The starting design was a 117-residue nanobody (VHH) with no well-defined way of sitting on its target, a DUF6171 family protein from Bacillaceae, of which the sequence here may be one domain. Nothing was measured experimentally: all structures and binding effects are computational predictions.

Target: MTCRTCQQKKSFTVEEAAALVADQLALEPVLAEEETVSARLAICSACPSLTADHTCAHCGCFVVFRASLPDKRCPYPDGDRWQRL

Starting design: EVQLVESGGGLVQPGGSLRLSCAASGGTSSTNDMGWFRQAPGKEREFVAAIIIRSGGPAYADSVKGRFTISADNSKNTAYLQMNSLKPEDTAVYYCAKENGLLFSDWGQGTLVTVSS

Co-folded model of the target and the binder:
């Protein structure tokens, strides 16, 4: 995993996190479809592992960044929560 | 600060229908970025349906596609969830939620839906 921003996160507002993630996503050759990203983020919104800084406690990544990558899975220890879409 | 109030829950037989309502007040008074989640006893809260401005349309969990329809009336700041062909596995407390930025962060208190003969 090369998500350095997610691993070095400071306290961010949602707007600050989104701006940083957008810069990172602009470098990605392929992004997940908007419907997929939105559905993944809805699942993360209900997840007990979502931190106050909008990262997943299991990978340290901003959930918006990881959810936008088509090849990534949810890192929840008991099973990929995104598979229920 | 936004307040969300769900209504419309109740007891219904399998194959029946219910319509849930979620009235939003305070904060941003828009029905954009509203969604429904549910939590069955002993289970985690799960996504059901949402209106998502960025994608231009509603999103649904696979378990409810074709049976549930989300809609909104912006003049009343109210989102609706039409639930058809209900099954016992749809039994849960249904929560309305509103998205702030990219994540759902405001939650109602929930309305109980019981599907049982």
């Amino acid at each position: 995993m090369t998500c350095r921003t997610c691993q070095q996160k400071k306290s961010f507002t949602v707007e600050e996190a989104a701006a940083l993630v957008a810069d990172q996503l602009a470098l990605e050759p392929v992004l997940a479809e908007e419907e997929t990203v939105s559905a993944r983020l809805a699942i993360c919104s209900a997840c007990p592992s979502l931190t106050a800084d909008h990262t997943c406690a299991h990978c340290g990544c901003f959930v918006v960044f990881r959810a936008s990558l088509p090849d990534k899975r949810c890192p929840y220890p008991d099973g990929d929560r995104w598979q229920r879409l | 600060e936004v307040q969300l109030v769900e209504s419309g829950g109740g007891l219904v037989q399998p194959g029946g229908s219910l319509r849930l309502s979620c009235a939003a007040s305070g904060g941003t008074s828009s029905t954009n970025d509203m969604g429904w989640f549910r939590q069955a006893p002993g289970k985690e809260r799960e996504f059901v349906a949402a209106i998502i401005i960025r994608s231009g349309g509603p999103a649904y969990a696979d378990s409810v596609k074709g049976r549930f329809t989300i809609s909104a009336d912006n003049s009343k700041n109210t989102a609706y969830l039409q639930m058809n062909s209900l099954k016992p596995e749809d039994t849960a407390v249904y929560y309305c939620a509103k998205e702030n930025g990219l994540l759902f962060s405001d939650w109602g208190q929930g309305t109980l839906v019981t599907v049982s003969s």

Numbering runs sequentially along each chain rather than by an antibody scheme. Mutations were always in the binder, and each variant was made from, and compared with, the best design so far, called the parent.

The variant with L to V at position 102 and F to E at position 104, both in CDR3, was predicted to bind less avidly than the parent. Neither design settled on the target, so no contacts explained the difference.

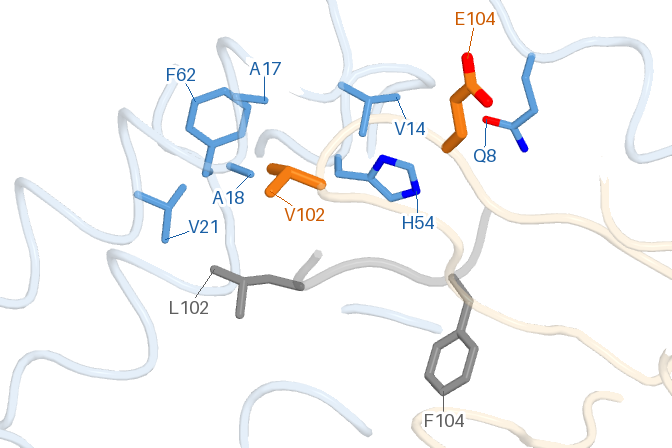
L to V at 102 and F to E at 104 near target V14, A17, A18 and H54, with the old binder laid onto the new pose; old side chains are gray, new ones orange and target residues blue. Throughout, dashed lines are the polar contacts of just the one model drawn; the description keeps to bonds found in a majority of the models.

S to D at position 55, in CDR2, with F to L at position 104 was expected to leave the binder less able to bind. This added a negative charge and removed an aromatic ring, but the placement stayed uncertain and the cause could not be traced.

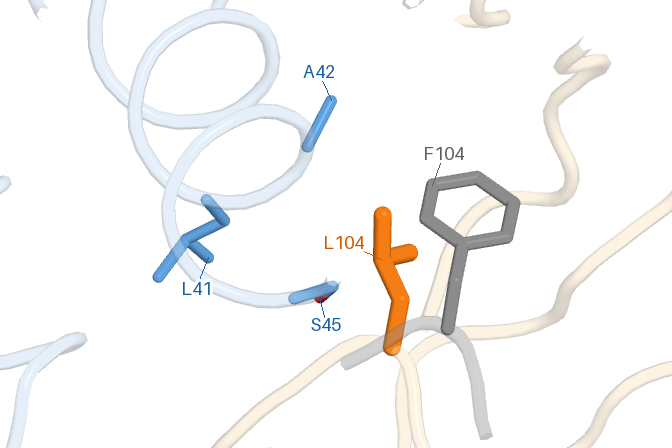
F to L at 104, with target L41, A42 and S45.

L to I at position 103 and F to Y at position 104 rendered the binder more potent in the prediction. A defined pose appeared, with I103 against the target's L50 and H54. Y104 lay along a target helix, hydrogen bonding to S38, resting on L41 and using its own backbone to bond to S45. Tyrosine offers both a greasy ring and a polar tip, which plausibly suited this mixed surface, although the two mutations shared the credit. This variant became the parent.

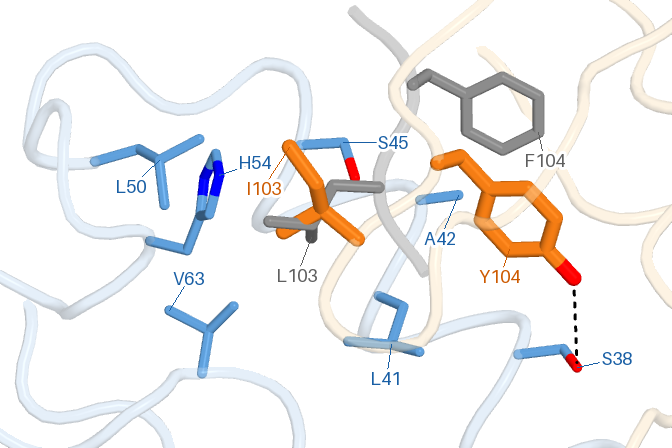
L to I at 103 and F to Y at 104, with target S38, L41, S45, L50 and H54.

For N to G at position 100 with Y to S at position 104, the computed call was far worse. In the parent, N100 had leaned on the target's V14 while Y104 held the helix; the variant had no reliable pose. Serine keeps a hydroxyl but lacks tyrosine's reach and ring, and glycine may also have loosened CDR3.

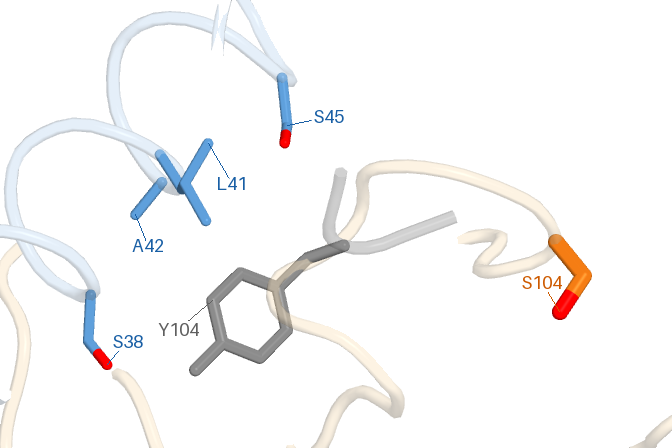
Y to S at 104 beside target S38, L41 and S45, with the variant laid onto the parent's pose.

The next variant combined N to I at position 100, L to F at position 102 and Y to I at position 104. According to the prediction, it bound worse than the parent. The pose shifted, and I100 touched the target's V14 and E15. Whereas L102 had nestled among target V14, A17, A18 and H54, F102 met E34, V37, L41 and V64. The binder's I103 left L50 and took over V14, A17 and A18, while I104 only grazed S45. The new hydrophobic contacts apparently did not repay the loss of the tyrosine's hydrogen bonds and the original fit.

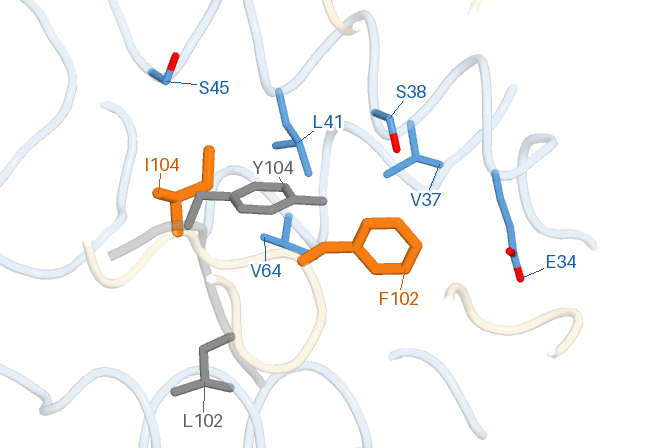
L to F at 102 and Y to I at 104 with target E34, V37, L41, S45 and V64, the old binder laid onto the new pose.

L to Y at position 102 with Y to M at position 104 merits a look, because it greatly impaired predicted binding. The binder no longer found a definite position. Tyrosine may have been too bulky beside the target's A17 and A18, and methionine could not reproduce the hydroxyl's bond to target S38.

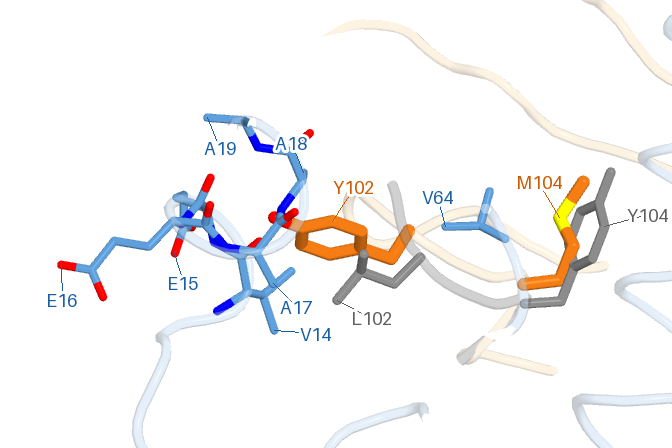
L to Y at 102 and Y to M at 104, with target V14, A17, A18 and V64, the variant laid onto the parent's pose.

With S to R at position 55 and L to P at position 102, the variant was expected to bind far less avidly. S55 had hydrogen bonded to the target's E34, so arginine might have seemed a natural partner, yet no stable placement emerged. Proline restricts the backbone and may have distorted CDR3, though either mutation could have been responsible.

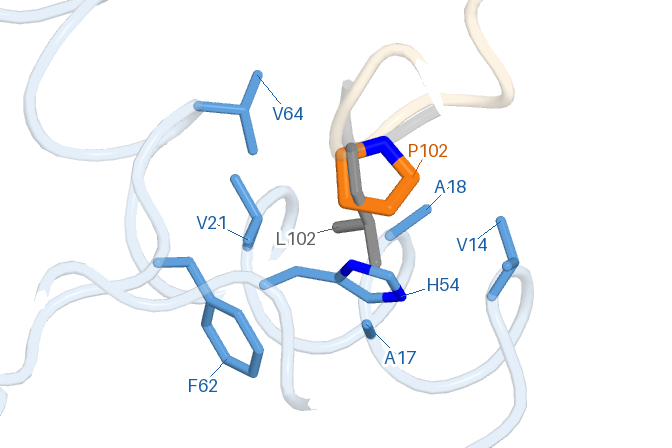
L to P at 102, with target V14, A17, A18 and H54.

A to K at position 59, in CDR2, with L to T at position 102 was predicted to leave the binder less able to bind. A59 had sat against the target's E35, and the variant's pose became uncertain. A long lysine may not have fitted where a methyl group did, despite its complementary charge, but the threonine confounded that reading.

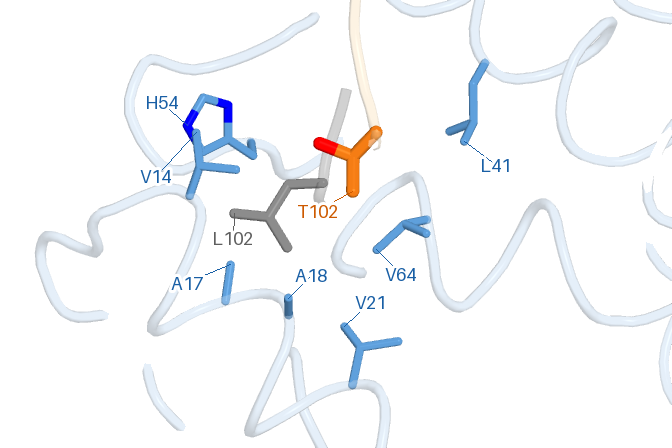
L to T at 102, with target V14, A17, A18 and H54.

D to F at position 33, in CDR1, and I to V at position 52, in CDR2, rendered the modelled binder far more potent. D33 had made no steady contact, whereas F33 covered the target's V37, S38 and L41. V52 kept isoleucine's contact with target E34 and added E35. Elsewhere, the binder's A50 reached S38, and its framework F47 reached I43 and L85. Replacing a carboxylate with a ring beside hydrophobic helix residues was a plausible source of the gain, though neither mutation was tested alone. Both were carried forward in the new parent.

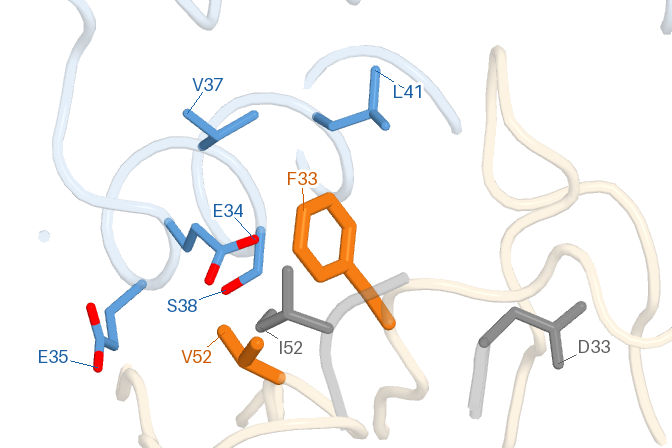
D to F at 33 and I to V at 52, with target E34, E35, V37, S38 and L41.

For G to L at position 101 with L to T at position 102, the prediction came out far worse. G101 had only brushed the target's A18 and V64, while L101 pressed against V14, E15 and A18. T102 kept A17 and A18 and met V64, but gave up V14 and H54. In the framework, binder F37 lost target A46 and binder F47 lost I43, suggesting that added contact in the loop came with poorer seating elsewhere.

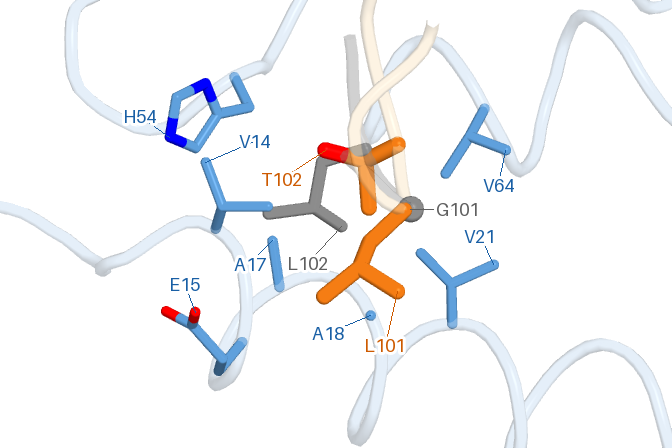
G to L at 101 and L to T at 102, with target V14, E15, A17, A18 and V64.

According to the prediction, the variant with L to I at position 102 and Y to W at position 104 bound far worse than the parent. I102 retained leucine's partners and added the target's V64. W104 still hydrogen bonded to the backbone of target S38 and touched L41 and A42, but lost S45. The pose shifted, giving the binder's E44 a salt bridge to target R84 and its F47 a contact with E35, while pulling F33 off V37, S38 and L41. The larger ring may have displaced the binder from the helix.

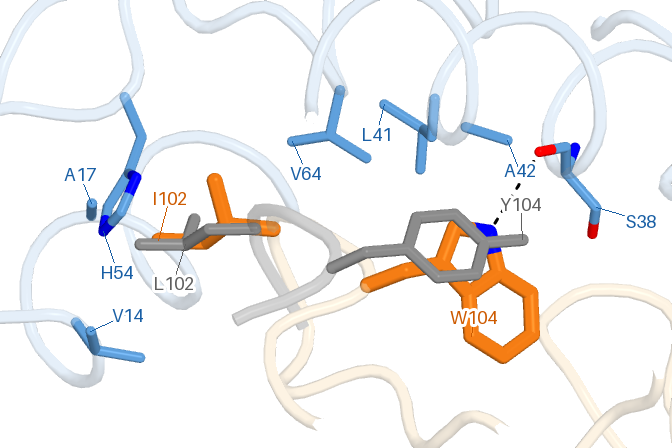
L to I at 102 and Y to W at 104, with target V14, A17, S38, L41, A42 and H54.

T to D at position 31, in CDR1, with L to T at position 102 merits a look, because it left predicted binding about where it was. Neither residue at 31 touched the target consistently. T102 gave up target V14 but stayed against A17, A18 and H54, and hydrogen bonded to that histidine. A polar bond seemed to offset the lost hydrophobic contact, and the parent was retained.

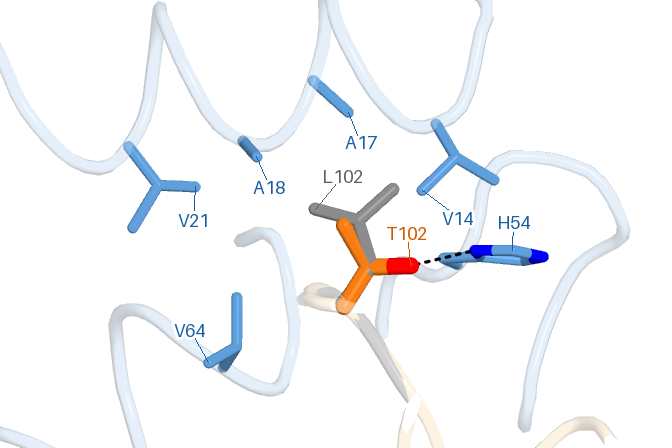
L to T at 102, with target V14, A17, A18 and H54.

The variant with R to N at position 54, in CDR2, and L to Y at position 102 was predicted to bind far less avidly. The binder's R54 had formed a salt bridge with the target's E34, which neutral asparagine cannot do. No dependable pose remained, as with the earlier tyrosine at 102, so the salt bridge's own worth stayed unresolved.

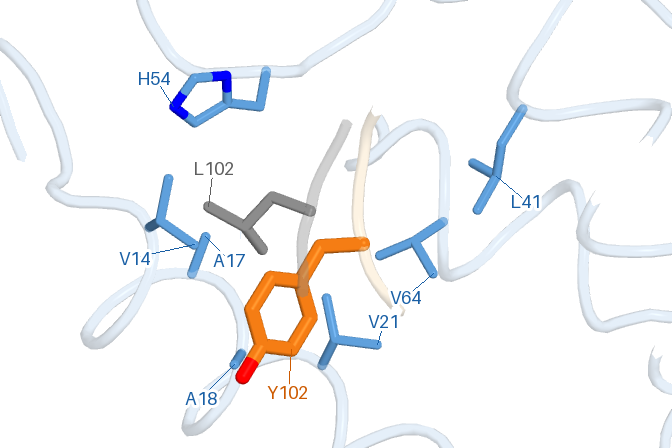
L to Y at 102, with target V14, A17, A18 and H54.

F to Y at position 33 with L to R at position 102 was expected to leave the binder far less able to bind. Its placement became indeterminate. Both mutations brought polar groups to largely hydrophobic surfaces: a hydroxyl near the target's V37 and L41, and a long, charged side chain near its V14, A17 and A18. Either could have been costly to bury.

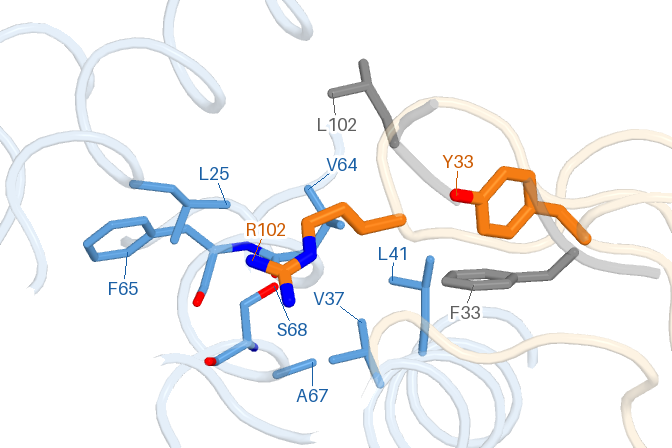
F to Y at 33 and L to R at 102, with target V37, L41 and V64, the variant laid onto the parent's pose.

L to G at position 102 and I to L at position 103 rendered the binder less potent in the prediction. G102 lost leucine's partners and merely skimmed the target's L41 and V64. L103 kept target H54 but exchanged L50 for V14, and the binder's F33 and E99 both lost L41. Removing the side chain at 102 probably left the loop less well supported.

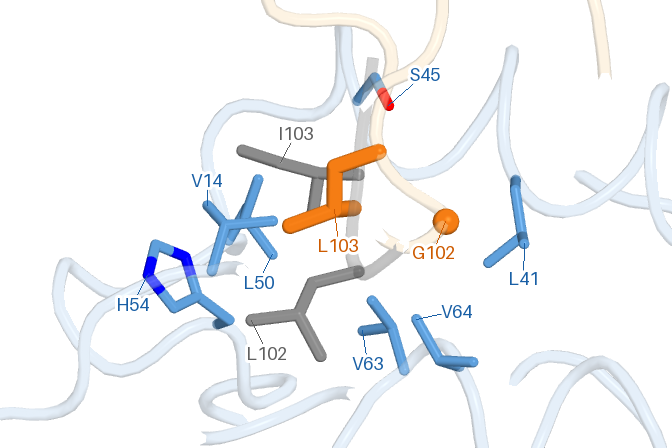
L to G at 102 and I to L at 103, with target V14, L41, L50, H54 and V64.

For S to T at position 55, G to L at position 101 and L to T at position 102 together, the computed call was better. L101 rested on the target's A18, and T102 lay against A17, A18 and H54, hydrogen bonding to the histidine. The same CDR3 pair had fared far worse on this parent without T55, so that mutation made the difference here. Its contacts did not explain why: serine had grazed target E35, and threonine only grazed E34 and E35. Its effect may have been indirect, since the bond to H54 had been absent with the pair alone. This variant became the parent.

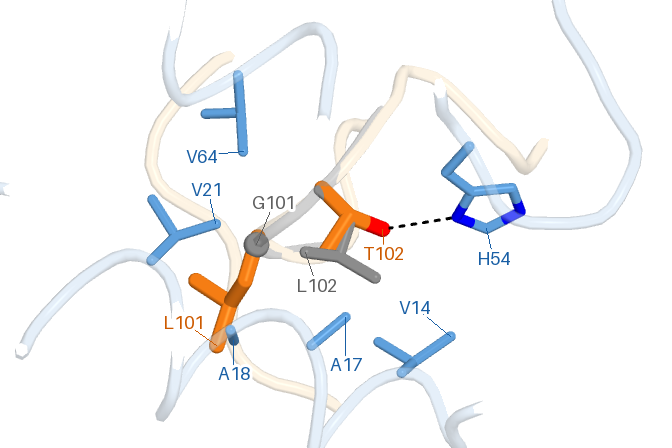
G to L at 101 and L to T at 102, with target A17, A18 and H54.

Another variant combined L to G at position 101, I to L at position 103 and Y to F at position 104. According to the prediction, it bound far worse. G101 lost the target's A18, and L103 kept H54 but again lost L50. F104 preserved the contacts with target L41, A42 and S45 but, lacking a hydroxyl, could not bond to S38. The binder's T102 also left H54 for V64. These modest chemical changes seemed collectively to undo the loop's fit.

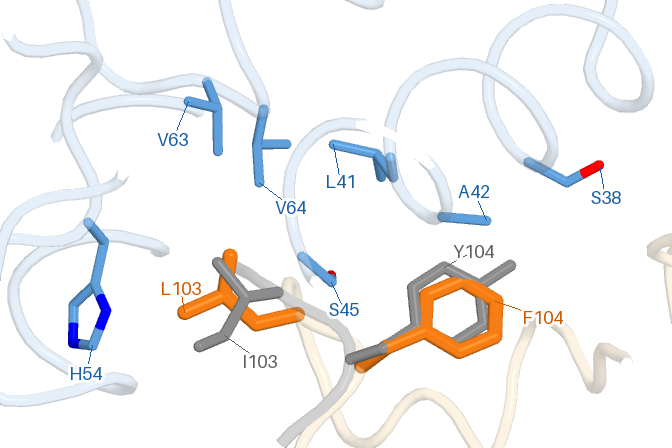
I to L at 103 and Y to F at 104, with target S38, L41, A42, S45 and H54.

N to M at position 100 with T to S at position 102 merits a look, because it greatly impaired computed binding. N100 had only lightly touched the target's V14 and H54, yet the variant had no settled pose. Serine retains threonine's hydroxyl but lacks the methyl group that may have helped seat it by target A17 and A18. Alternatively, asparagine may have helped shape the loop.

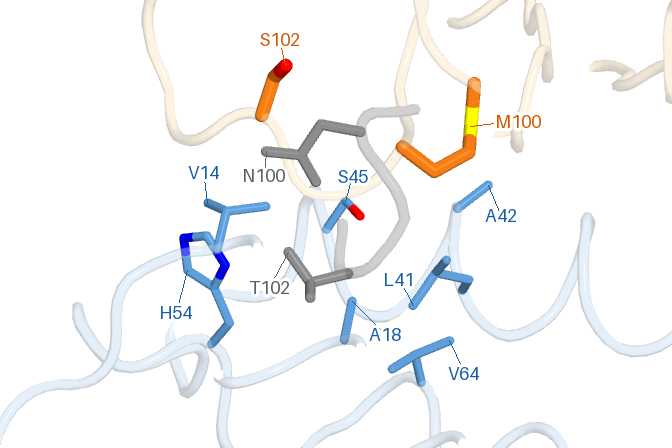
N to M at 100 and T to S at 102, with target V14, A18 and H54, the variant laid onto the parent's pose.

The best design overall therefore carried F33, V52, T55, L101, T102, I103 and Y104 as its changes from the start. It had a confidently modelled interface and was predicted to bind far better than the starting design.

Final design: EVQLVESGGGLVQPGGSLRLSCAASGGTSSTNFMGWFRQAPGKEREFVAAIVIRTGGPAYADSVKGRFTISADNSKNTAYLQMNSLKPEDTAVYYCAKENLTIYSDWGQGTLVTVSS

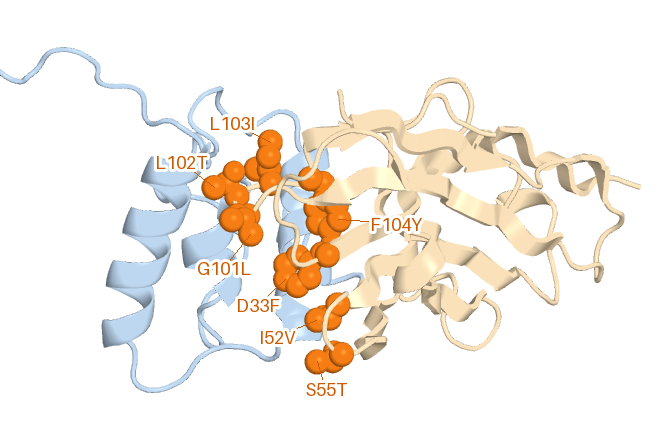
The whole final complex, with the target pale blue, the binder pale orange and side chains that differ from the start as orange spheres.

The predictions favored a binder that covered the target's helix from E34 to A46 with aromatic rings: F33 over V37, S38 and L41, framework F37 and F47 around A42, and Y104, whose hydroxyl and backbone bonded to S38 and S45. Beside the target's A17, A18, L50 and H54, they favored compact branched side chains: isoleucine at binder position 103, and either leucine or a hydrogen-bonding threonine at 102. Leucine at 101 was favored only in company with T55. At the edges, small V52 and A59 lay against the target's acidic E34 and E35, while the binder's R54 and E44 formed salt bridges with target E34 and R81.

The predictions disfavored variants that replaced Y104 or N100, put an aromatic, arginine, proline or glycine at 102, or added long positive side chains at 55 or 59. Because mutations always came in groups, these are warnings about combinations. Above all, the modelled target favored a binder that stayed seated along the helix over one that gained new contacts at that seating's expense.